Q: A phenylalanine sits on a helix of the target, a TraB family protein from unclassified Planctomycetota, and the binder is a nanobody that meets it.

Target sequence: MFPTTMRRLIHIPIIHNSADLGSLSELVQAHYGKIFGETSWNQREQVVKALWTDIEANLDALRLDARKTRIYQDGLPICGFEEKIVRELARAGSSNHQLILRLLDRGAVLMGTEDSQLLMEEYEIQKHRLAQKEAESSTRAEQEKQTDRVLKERDSFIAKRIAATLKEGGVGLLFLGALHSMDELRSTDIRVETLGDSLHKTVRRPRS

Starting nanobody: EVQLVESGGGLVQAGGSLRLSCVASGISIEDLLLAWYRQPPGNERDWVATIPLGFTKYADSVKGRFTVSRDNAKNTLYLQMNSLEPEDTATYYCWDDYNEIWGQGTLVTVSS

Structure prediction before any mutation:
């Protein structure tokens, strides 16, 4: 049993479909359509939708009080238009954001989560990567280095945001990809748990 | 850096079984979205099974015959293939969705 002063965060490791990437979604589909073949990529998109159904079922089994729940979301900037962004992505077919809307309808509080400038930087890196017809190994290595740096800076910002805004007596839901690290939360009173069925995974993973 | 290496393919008669392995290096497989795909001769790669976050899904064509599992201590993803049919003939690939890498593939040939 946790002390009543300890804050609880549930990490929901997300699986992106192309709709999650907003204006990049068409570039993503074109890129992976070439790599997989369009049929196989469409199959992957359907599998991702099915996995989100399982995620929602596991979340529902926790029986959280939505009115005491704060939602933190991968790629959602602190900007004043957070709900509008979520609604647009849900309409575009994002299973992740459709689930968030259902939680908001139950009374959950949506939190801007990320720094807008870091997200813009990641956007430009990904846009450049996806537009390439051919990548040299040196160019790929530099892009991976830049991606890793931005990932670490985003992780740090997200951790500080959660630490500053997550309230006692409630729960935070963090929708964030599994490669992100919340290690900076280890020094706080926030206990991080990973949503999962037979696997009790933590968000604390070794960084490479 | 991060690499996936498949093994375990070979020639097998219809009705037989094989177990494929995908060994990861440079990253732990515990938190990865991993999948098996296969590429029949002259065709596109086709999805076989996915095991992310403990939620295993299978293509309809392999349900009941194939089982995916992982051994985190060996950093290995497995595909157990039973009741093999000639239509299962393909090169089988392991895919890591987060790092966007393929393994080199392992050939499975099922003779009638």
């Amino acid at each position: 049993m946790f002390p009543t002063t300890m804050r609880r965060l549930i990490h929901i490791p997300i699986i992106h479909n192309s709709a999650d990437l907003g204006s990049l979604s068409e570039l993503v589909q074109a890129h992976y359509g070439k790599i997989f073949g369009e049929t196989s990529w469409n199959q992957r998109e359907q599998v991702v939708k099915a996995l989100w159904t399982d995620i929602e079922a596991n979340l529902d089994a926790l029986r959280l009080d939505a009115r005491k729940t704060r939602i933190y979301q991968d790629g959602l900037p602190i900007c004043g238009f957070e709900e509008k962004i979520v609604r647009e992505l849900a309409r575009a077919g994002s299973s992740n954001h459709q689930l968030i809307l259902r939680l908001l309808d139950r009374g959950a509080v949506l939190m801007g989560t990320e720094d807008s400038q870091l997200l813009m930087e990641e956007y430009e890196i990904q846009k450049h990567r996806l537009a390439q017809k051919e990548a040299e190994s040196s160019t790929r290595a530099e892009q991976e280095k830049q991606t890793d740096r931005v990932l670490k800076e985003r992780d740090s910002f997200i951790a500080k945001r959660i630490a500053a805004t997550l309230k006692e007596g409630g729960v935070g839901l963090l929708f964030l990809g599994a490669l992100h690290s919340m290690d900076e939360l280890r020094s706080t009173d926030i206990r991080v748990e990973t949503l999962g069925d037979s696997l009790h995974k933590t968000v604390r993973r070794p960084r490479s | 850096e991060v690499q996936l290496v498949e093994s375990g393919g070979g020639l097998v008669q219809a009705g037989g079984s094989l177990r494929l392995s995908c060994v990861a290096s440079g990253i732990s497989i515990e938190d990865l979205l991993l999948a098996w795909y296969r590429q029949p001769p002259g065709n596109e790669r086709d999805w076989v099974a996915t095991i992310p976050l403990g939620f295993t899904k299978y293509a309809d064509s392999v349900k009941g015959r194939f089982t995916v599992s992982r051994d985190n201590a060996k950093n290995t993803l497995y595909l157990q293939m039973n009741s093999l049919e000639p239509e299962d003939t393909a090169t089988y690939y392991c895919w890591d969705d987060y790092n966007e890498i393929w393994g080199q593939g392992t050939l499975v040939t099922v003779s009638s």

What does the starting interface look like?

A: That phenylalanine, target F36, lies against binder Y37, W95 and W102. CDR2 reaches target P13, I15 and the helix carrying L51 and D54, while CDR3 reaches target R44 and the loop at A178 and L179. Numbering is sequential along each chain, with no antibody scheme. All structures and binding changes here are computed, and none is measured at the bench.

Q: Each design is made from the best so far, the incumbent, and compared with it. What does K57->A do?

A: It is predicted to bind worse, so the starting design stays. In CDR2, K57 lies along target A50 and L51 and forms a salt bridge with target D54. Alanine cannot make that bridge, which may matter in this pose, but the mutant has no reliable placement to inspect.

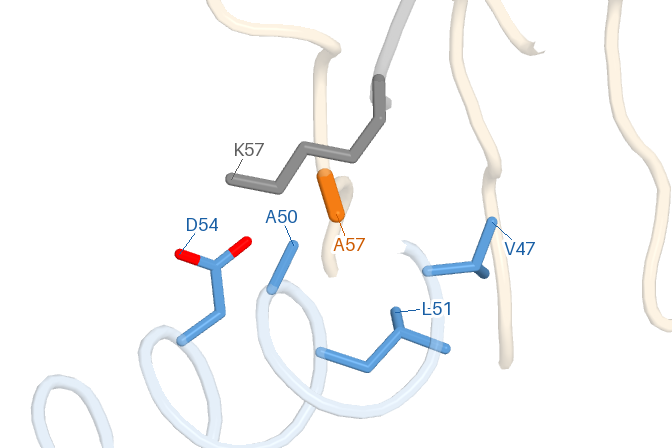
Binder K57->A near target A50, L51 and D54, with the old side chain gray, the new one orange and target residues blue. Here and below, any dashes link polar atoms that lie close in one sampled model; the text follows the consensus of the predictions, so the two can differ.

Q: What about L33->E + P52->Y?

A: Predicted affinity is much higher, and this becomes the incumbent. In CDR1, E33 touches target I15 as leucine did. In CDR2, proline reached only target L51, whereas Y52 also covers P13, I15 and I55 and hydrogen-bonds to the P13 backbone. Filling that hydrophobic patch is a plausible cause, though the mutations are not separated.

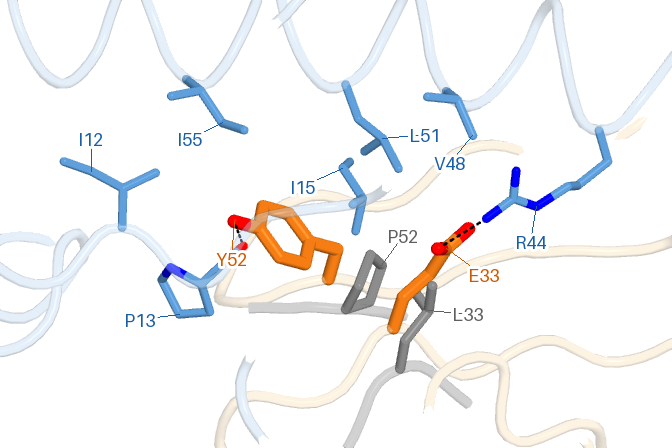
Binder L33->E + P52->Y near target P13, I15, L51 and I55.

Q: And Y52->V + D97->E?

A: Computed binding goes down sharply, with no dependable pose. Valine lacks the ring and hydroxyl of Y52, while glutamate lengthens the CDR3 side chain that formed a salt bridge with target R44. Either could contribute.

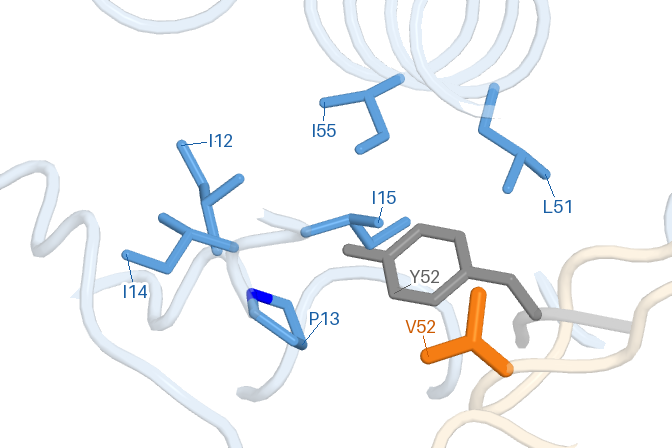
Binder Y52->V near target P13, I15, L51 and I55.

Q: How does D31->G + Y52->Q fare?

A: It is predicted to bind far worse, and its placement is uncertain. Glycine removes the CDR1 side chain touching target P13. Glutamine can hydrogen-bond, but probably replaces a ring poorly on this hydrophobic surface.

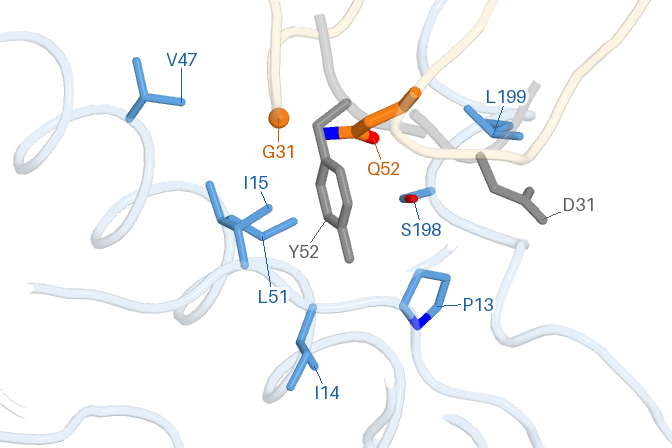
Binder D31->G + Y52->Q near target P13, I15 and L51.

Q: What happens with F55->Y + Y98->I?

A: Predicted binding is reduced. In CDR2, Y55 stays against target D54 and turns its contact with N58 into a hydrogen bond. In CDR3, Y98 touched target I14, G177, A178 and L179 and hydrogen-bonded to the I14 backbone; isoleucine keeps only L179. That loss may outweigh the new bond.

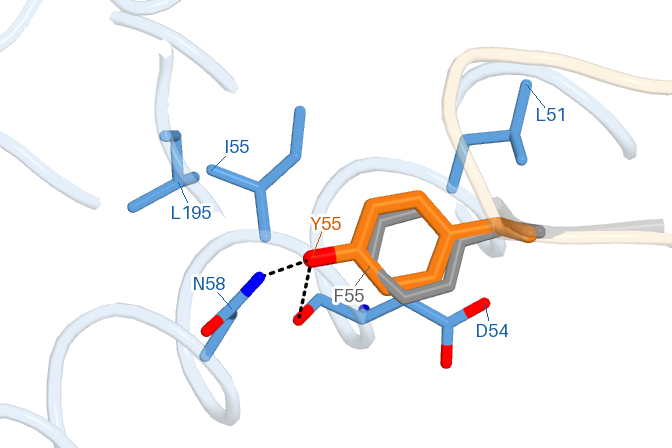
Binder F55->Y near target D54 and N58.

Q: And Y98->E?

A: This mutation is predicted to be strongly deleterious, leaving no trustworthy pose. A carboxylate probably suits the largely nonpolar surface of target I14, A178 and L179 much less than a ring does.

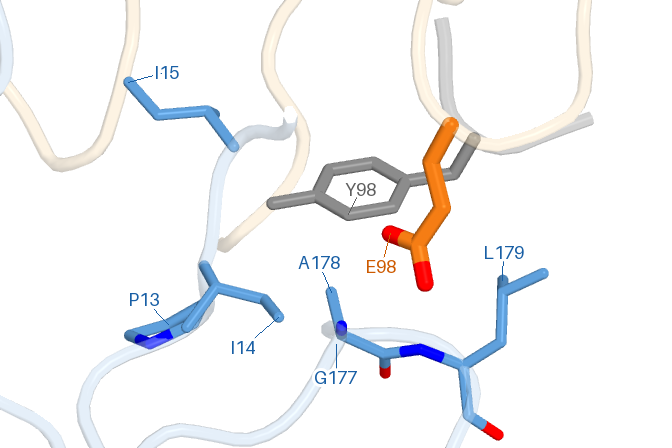
Binder Y98->E, laid onto the incumbent's pose, near target I14, G177, A178 and L179.

Q: What does F55->I + D97->Q give?

A: Predicted binding is essentially unchanged, so the incumbent stays. Binder I55 keeps target D54 and exchanges N58 for L51. Binder Q97 trades the salt bridge for hydrogen bonds to target Y32 and R44, suggesting that the charge is dispensable here.

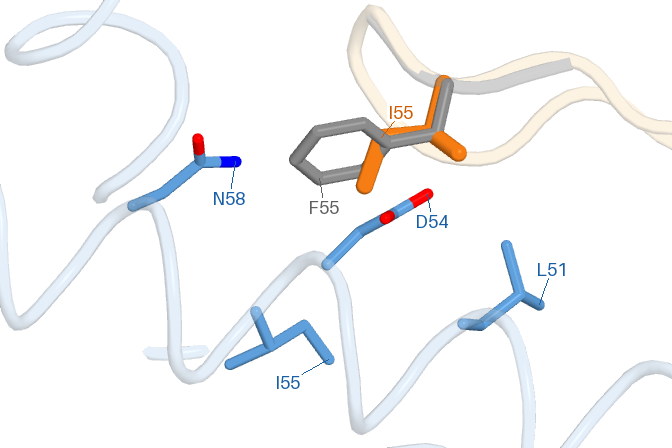
Binder F55->I near target L51, D54 and N58.

Q: What about S28->N + K57->A?

A: Computed binding goes up, making this the incumbent. Position 28 in CDR1 has no lasting target contact before or after. Binder A57 keeps target A50 and L51 but gives up V47 and the D54 salt bridge. The pose shifts: binder Y52 now hydrogen-bonds to the target I14 backbone, and binder G54 and F55 meet target G196. Since K57->A alone was unfavorable in the starting design, its effect may depend on the surrounding sequence, or N28 may act indirectly.

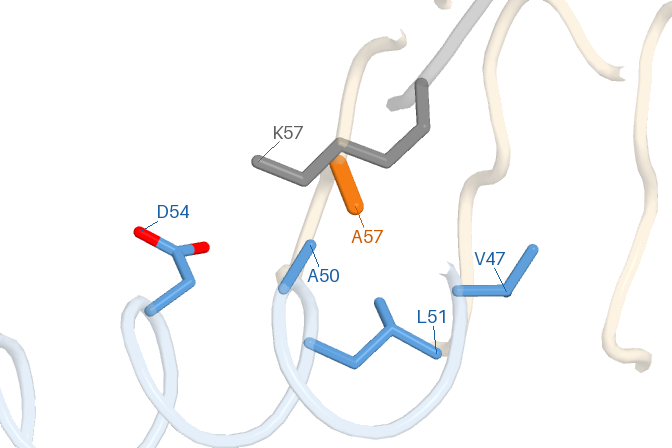
Binder K57->A near target V47, A50, L51 and D54.

Q: How does Y52->F + G54->K do?

A: Predicted affinity is much lower. Binder F52 still covers target P13 and I15 but has no hydroxyl for the I14 backbone. In CDR2, K54 hydrogen-bonds to target N58, yet glycine's backbone bond to target G196 is gone. Both lost bonds are candidate causes.

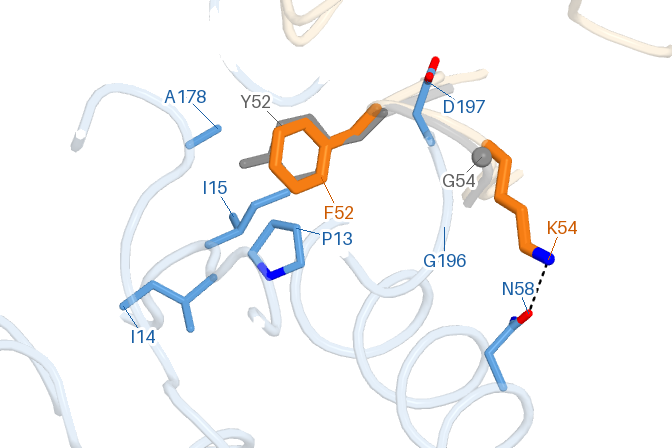
Binder Y52->F + G54->K near target P13, I14, N58 and G196.

Q: And T50->I?

A: The design is predicted to bind worse. Both side chains touch target V47 and L51, while nearby binder Y52 swaps target I15 for L51. The contacts offer no clear explanation.

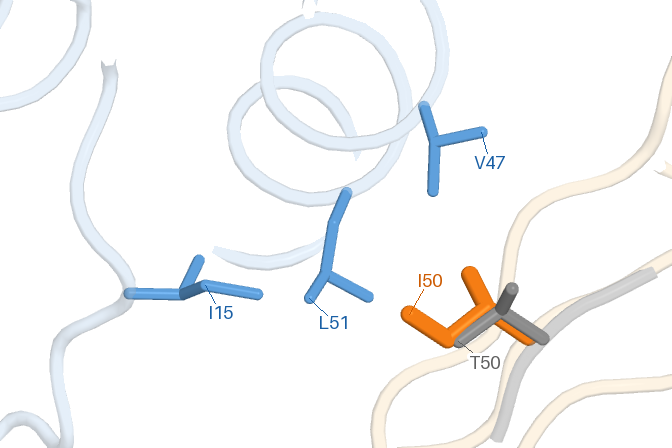
Binder T50->I near target I15, V47 and L51.

Q: What comes of G54->W + F55->Y?

A: Computed binding goes down steeply. Binder W54 spreads over target P13 and T194 through G196, but loses the backbone bond to G196. Binder F55 touched target P13, D54, I55, N58, L195 and G196; tyrosine reaches just L51 and I55. Bulk at position 54 may push the CDR2 turn out of place.

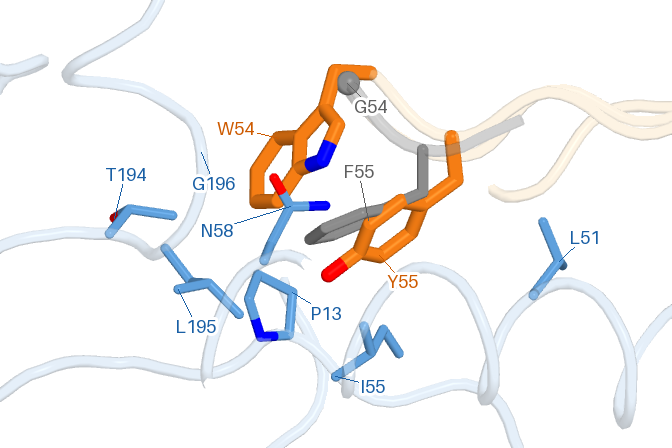
Binder G54->W + F55->Y near target P13, I55, L195 and G196.

Q: What about L53->F?

A: Predicted binding is improved, and this design takes over as incumbent. In CDR2, leucine touched only target P13, while phenylalanine also reaches A178 and T194. The broader ring seems to bridge the target's strands and adjoining loop.

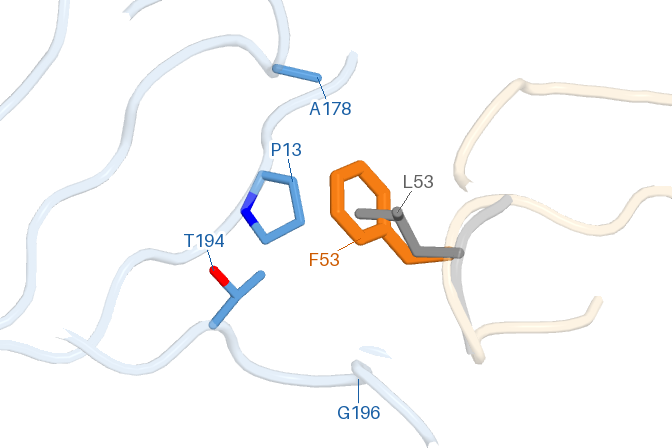
Binder L53->F near target P13, A178 and T194.

Q: And Y52->S + F55->L?

A: The pair is predicted to be strongly deleterious. Serine merely grazes target I15, giving up P13, L51 and the bond to the I14 backbone. Leucine keeps much of binder F55's footprint but misses target L195 and G196. Both leave less surface covered, a likely cost.

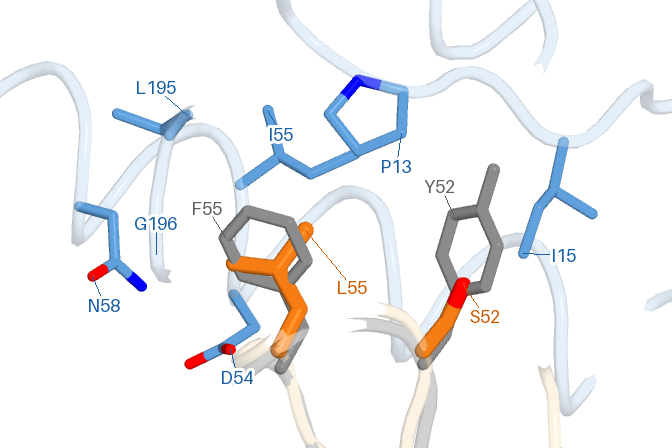
Binder Y52->S + F55->L near target P13, I15, L195 and G196.

Q: What does D31->N + T56->V do?

A: It is predicted to be roughly neutral and is not kept. Binder N31 removes a like-charge approach to target D197 and only brushes it. In CDR2, V56 retains threonine's hydrogen bond to target D54, which comes from the backbone and so needs no hydroxyl.

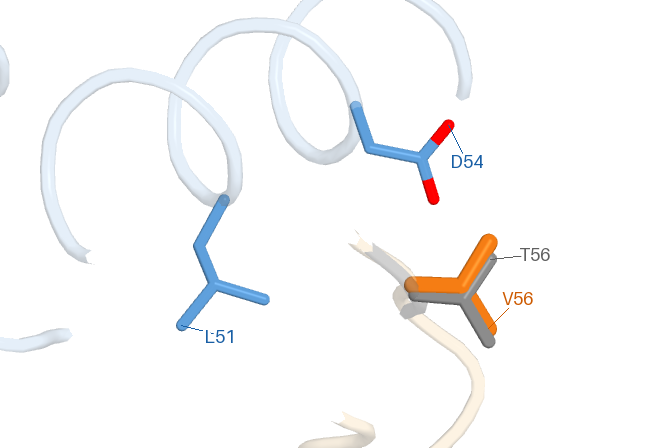
Binder T56->V near target L51 and D54.

Q: And Y52->V by itself?

A: Predicted affinity is far lower, and the pose shifts. Valine still touches target I15 and L51 but loses P13 and the I14 backbone bond. This isolates position 52 and suggests that hydrophobicity without tyrosine's reach and hydroxyl is insufficient.

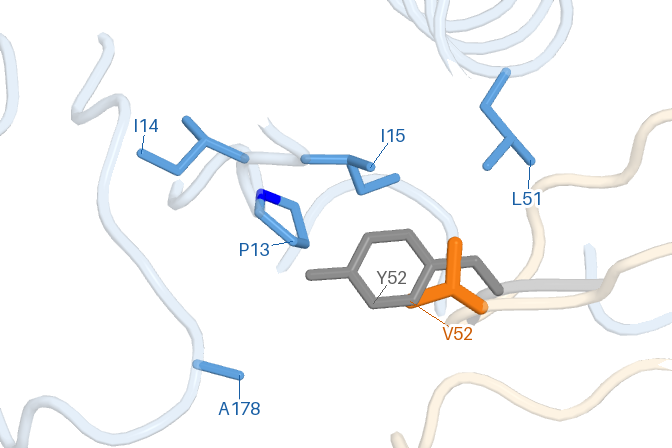
Binder Y52->V near target P13, I14, I15 and L51.

Q: What about L32->Q + W95->L?

A: Predicted binding is about the same, so the incumbent stands. Position 32 in CDR1 makes no consistent target contact either way. In CDR3, L95 keeps target F36 and lets go of I35, while binder D97 gains a salt bridge with target R44, which may compensate.

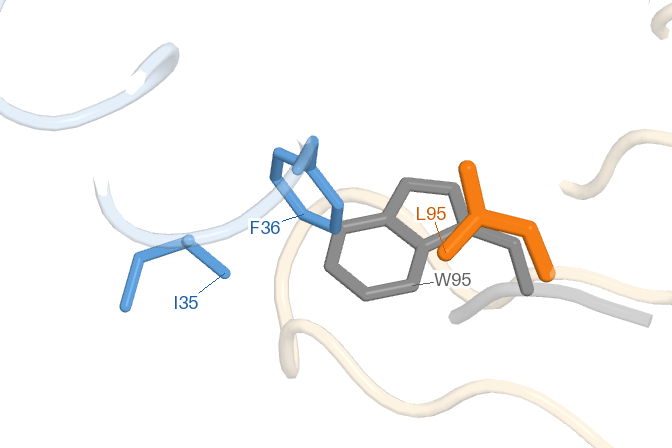
Binder W95->L near target I35 and F36.

Q: Which design is best overall?

A: The one carrying S28->N + L33->E + P52->Y + L53->F + K57->A. It is predicted to bind far better than the start, with a confidently modelled interface in which binder E33 forms a salt bridge with target R44.

Final nanobody: EVQLVESGGGLVQAGGSLRLSCVASGINIEDLELAWYRQPPGNERDWVATIYFGFTAYADSVKGRFTVSRDNAKNTLYLQMNSLEPEDTATYYCWDDYNEIWGQGTLVTVSS

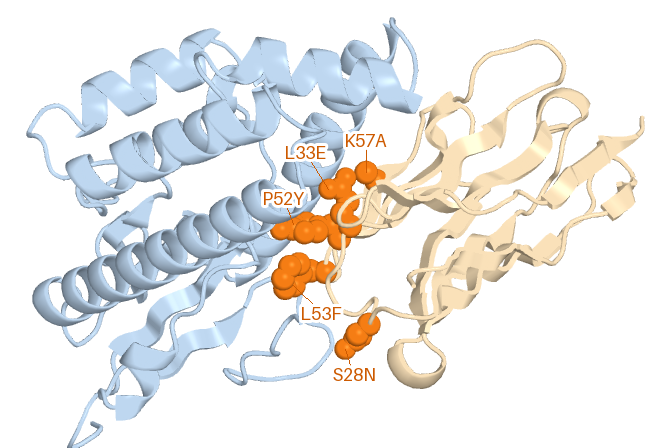
The final complex, with the target pale blue, the binder pale orange and side chains that differ from the start as orange spheres.

Q: What does this target want from a binder?

A: The predictions favor an aromatic CDR2 over the hydrophobic surface around target P13, I15 and L51. Binder position 52 does best with tyrosine, which combines a ring with a hydrogen bond to the target backbone, and 53 with phenylalanine reaching target A178 and T194. They also favor keeping binder G54 and F55 against target G196, though the changes there all came in pairs, and isoleucine at 55 was tolerated in the earlier pose.

Elsewhere they favor tyrosine at binder 98 beside target L179, and threonine over isoleucine at 50. Binder Y37, W95 and W102 cover target F36, with leucine apparently acceptable at 95. The salt bridges from binder 57 and 97 appear to be optional in some backgrounds. What the predictions discourage is a small side chain at 52, a carboxylate at 98 and, less certainly, bulk at 54.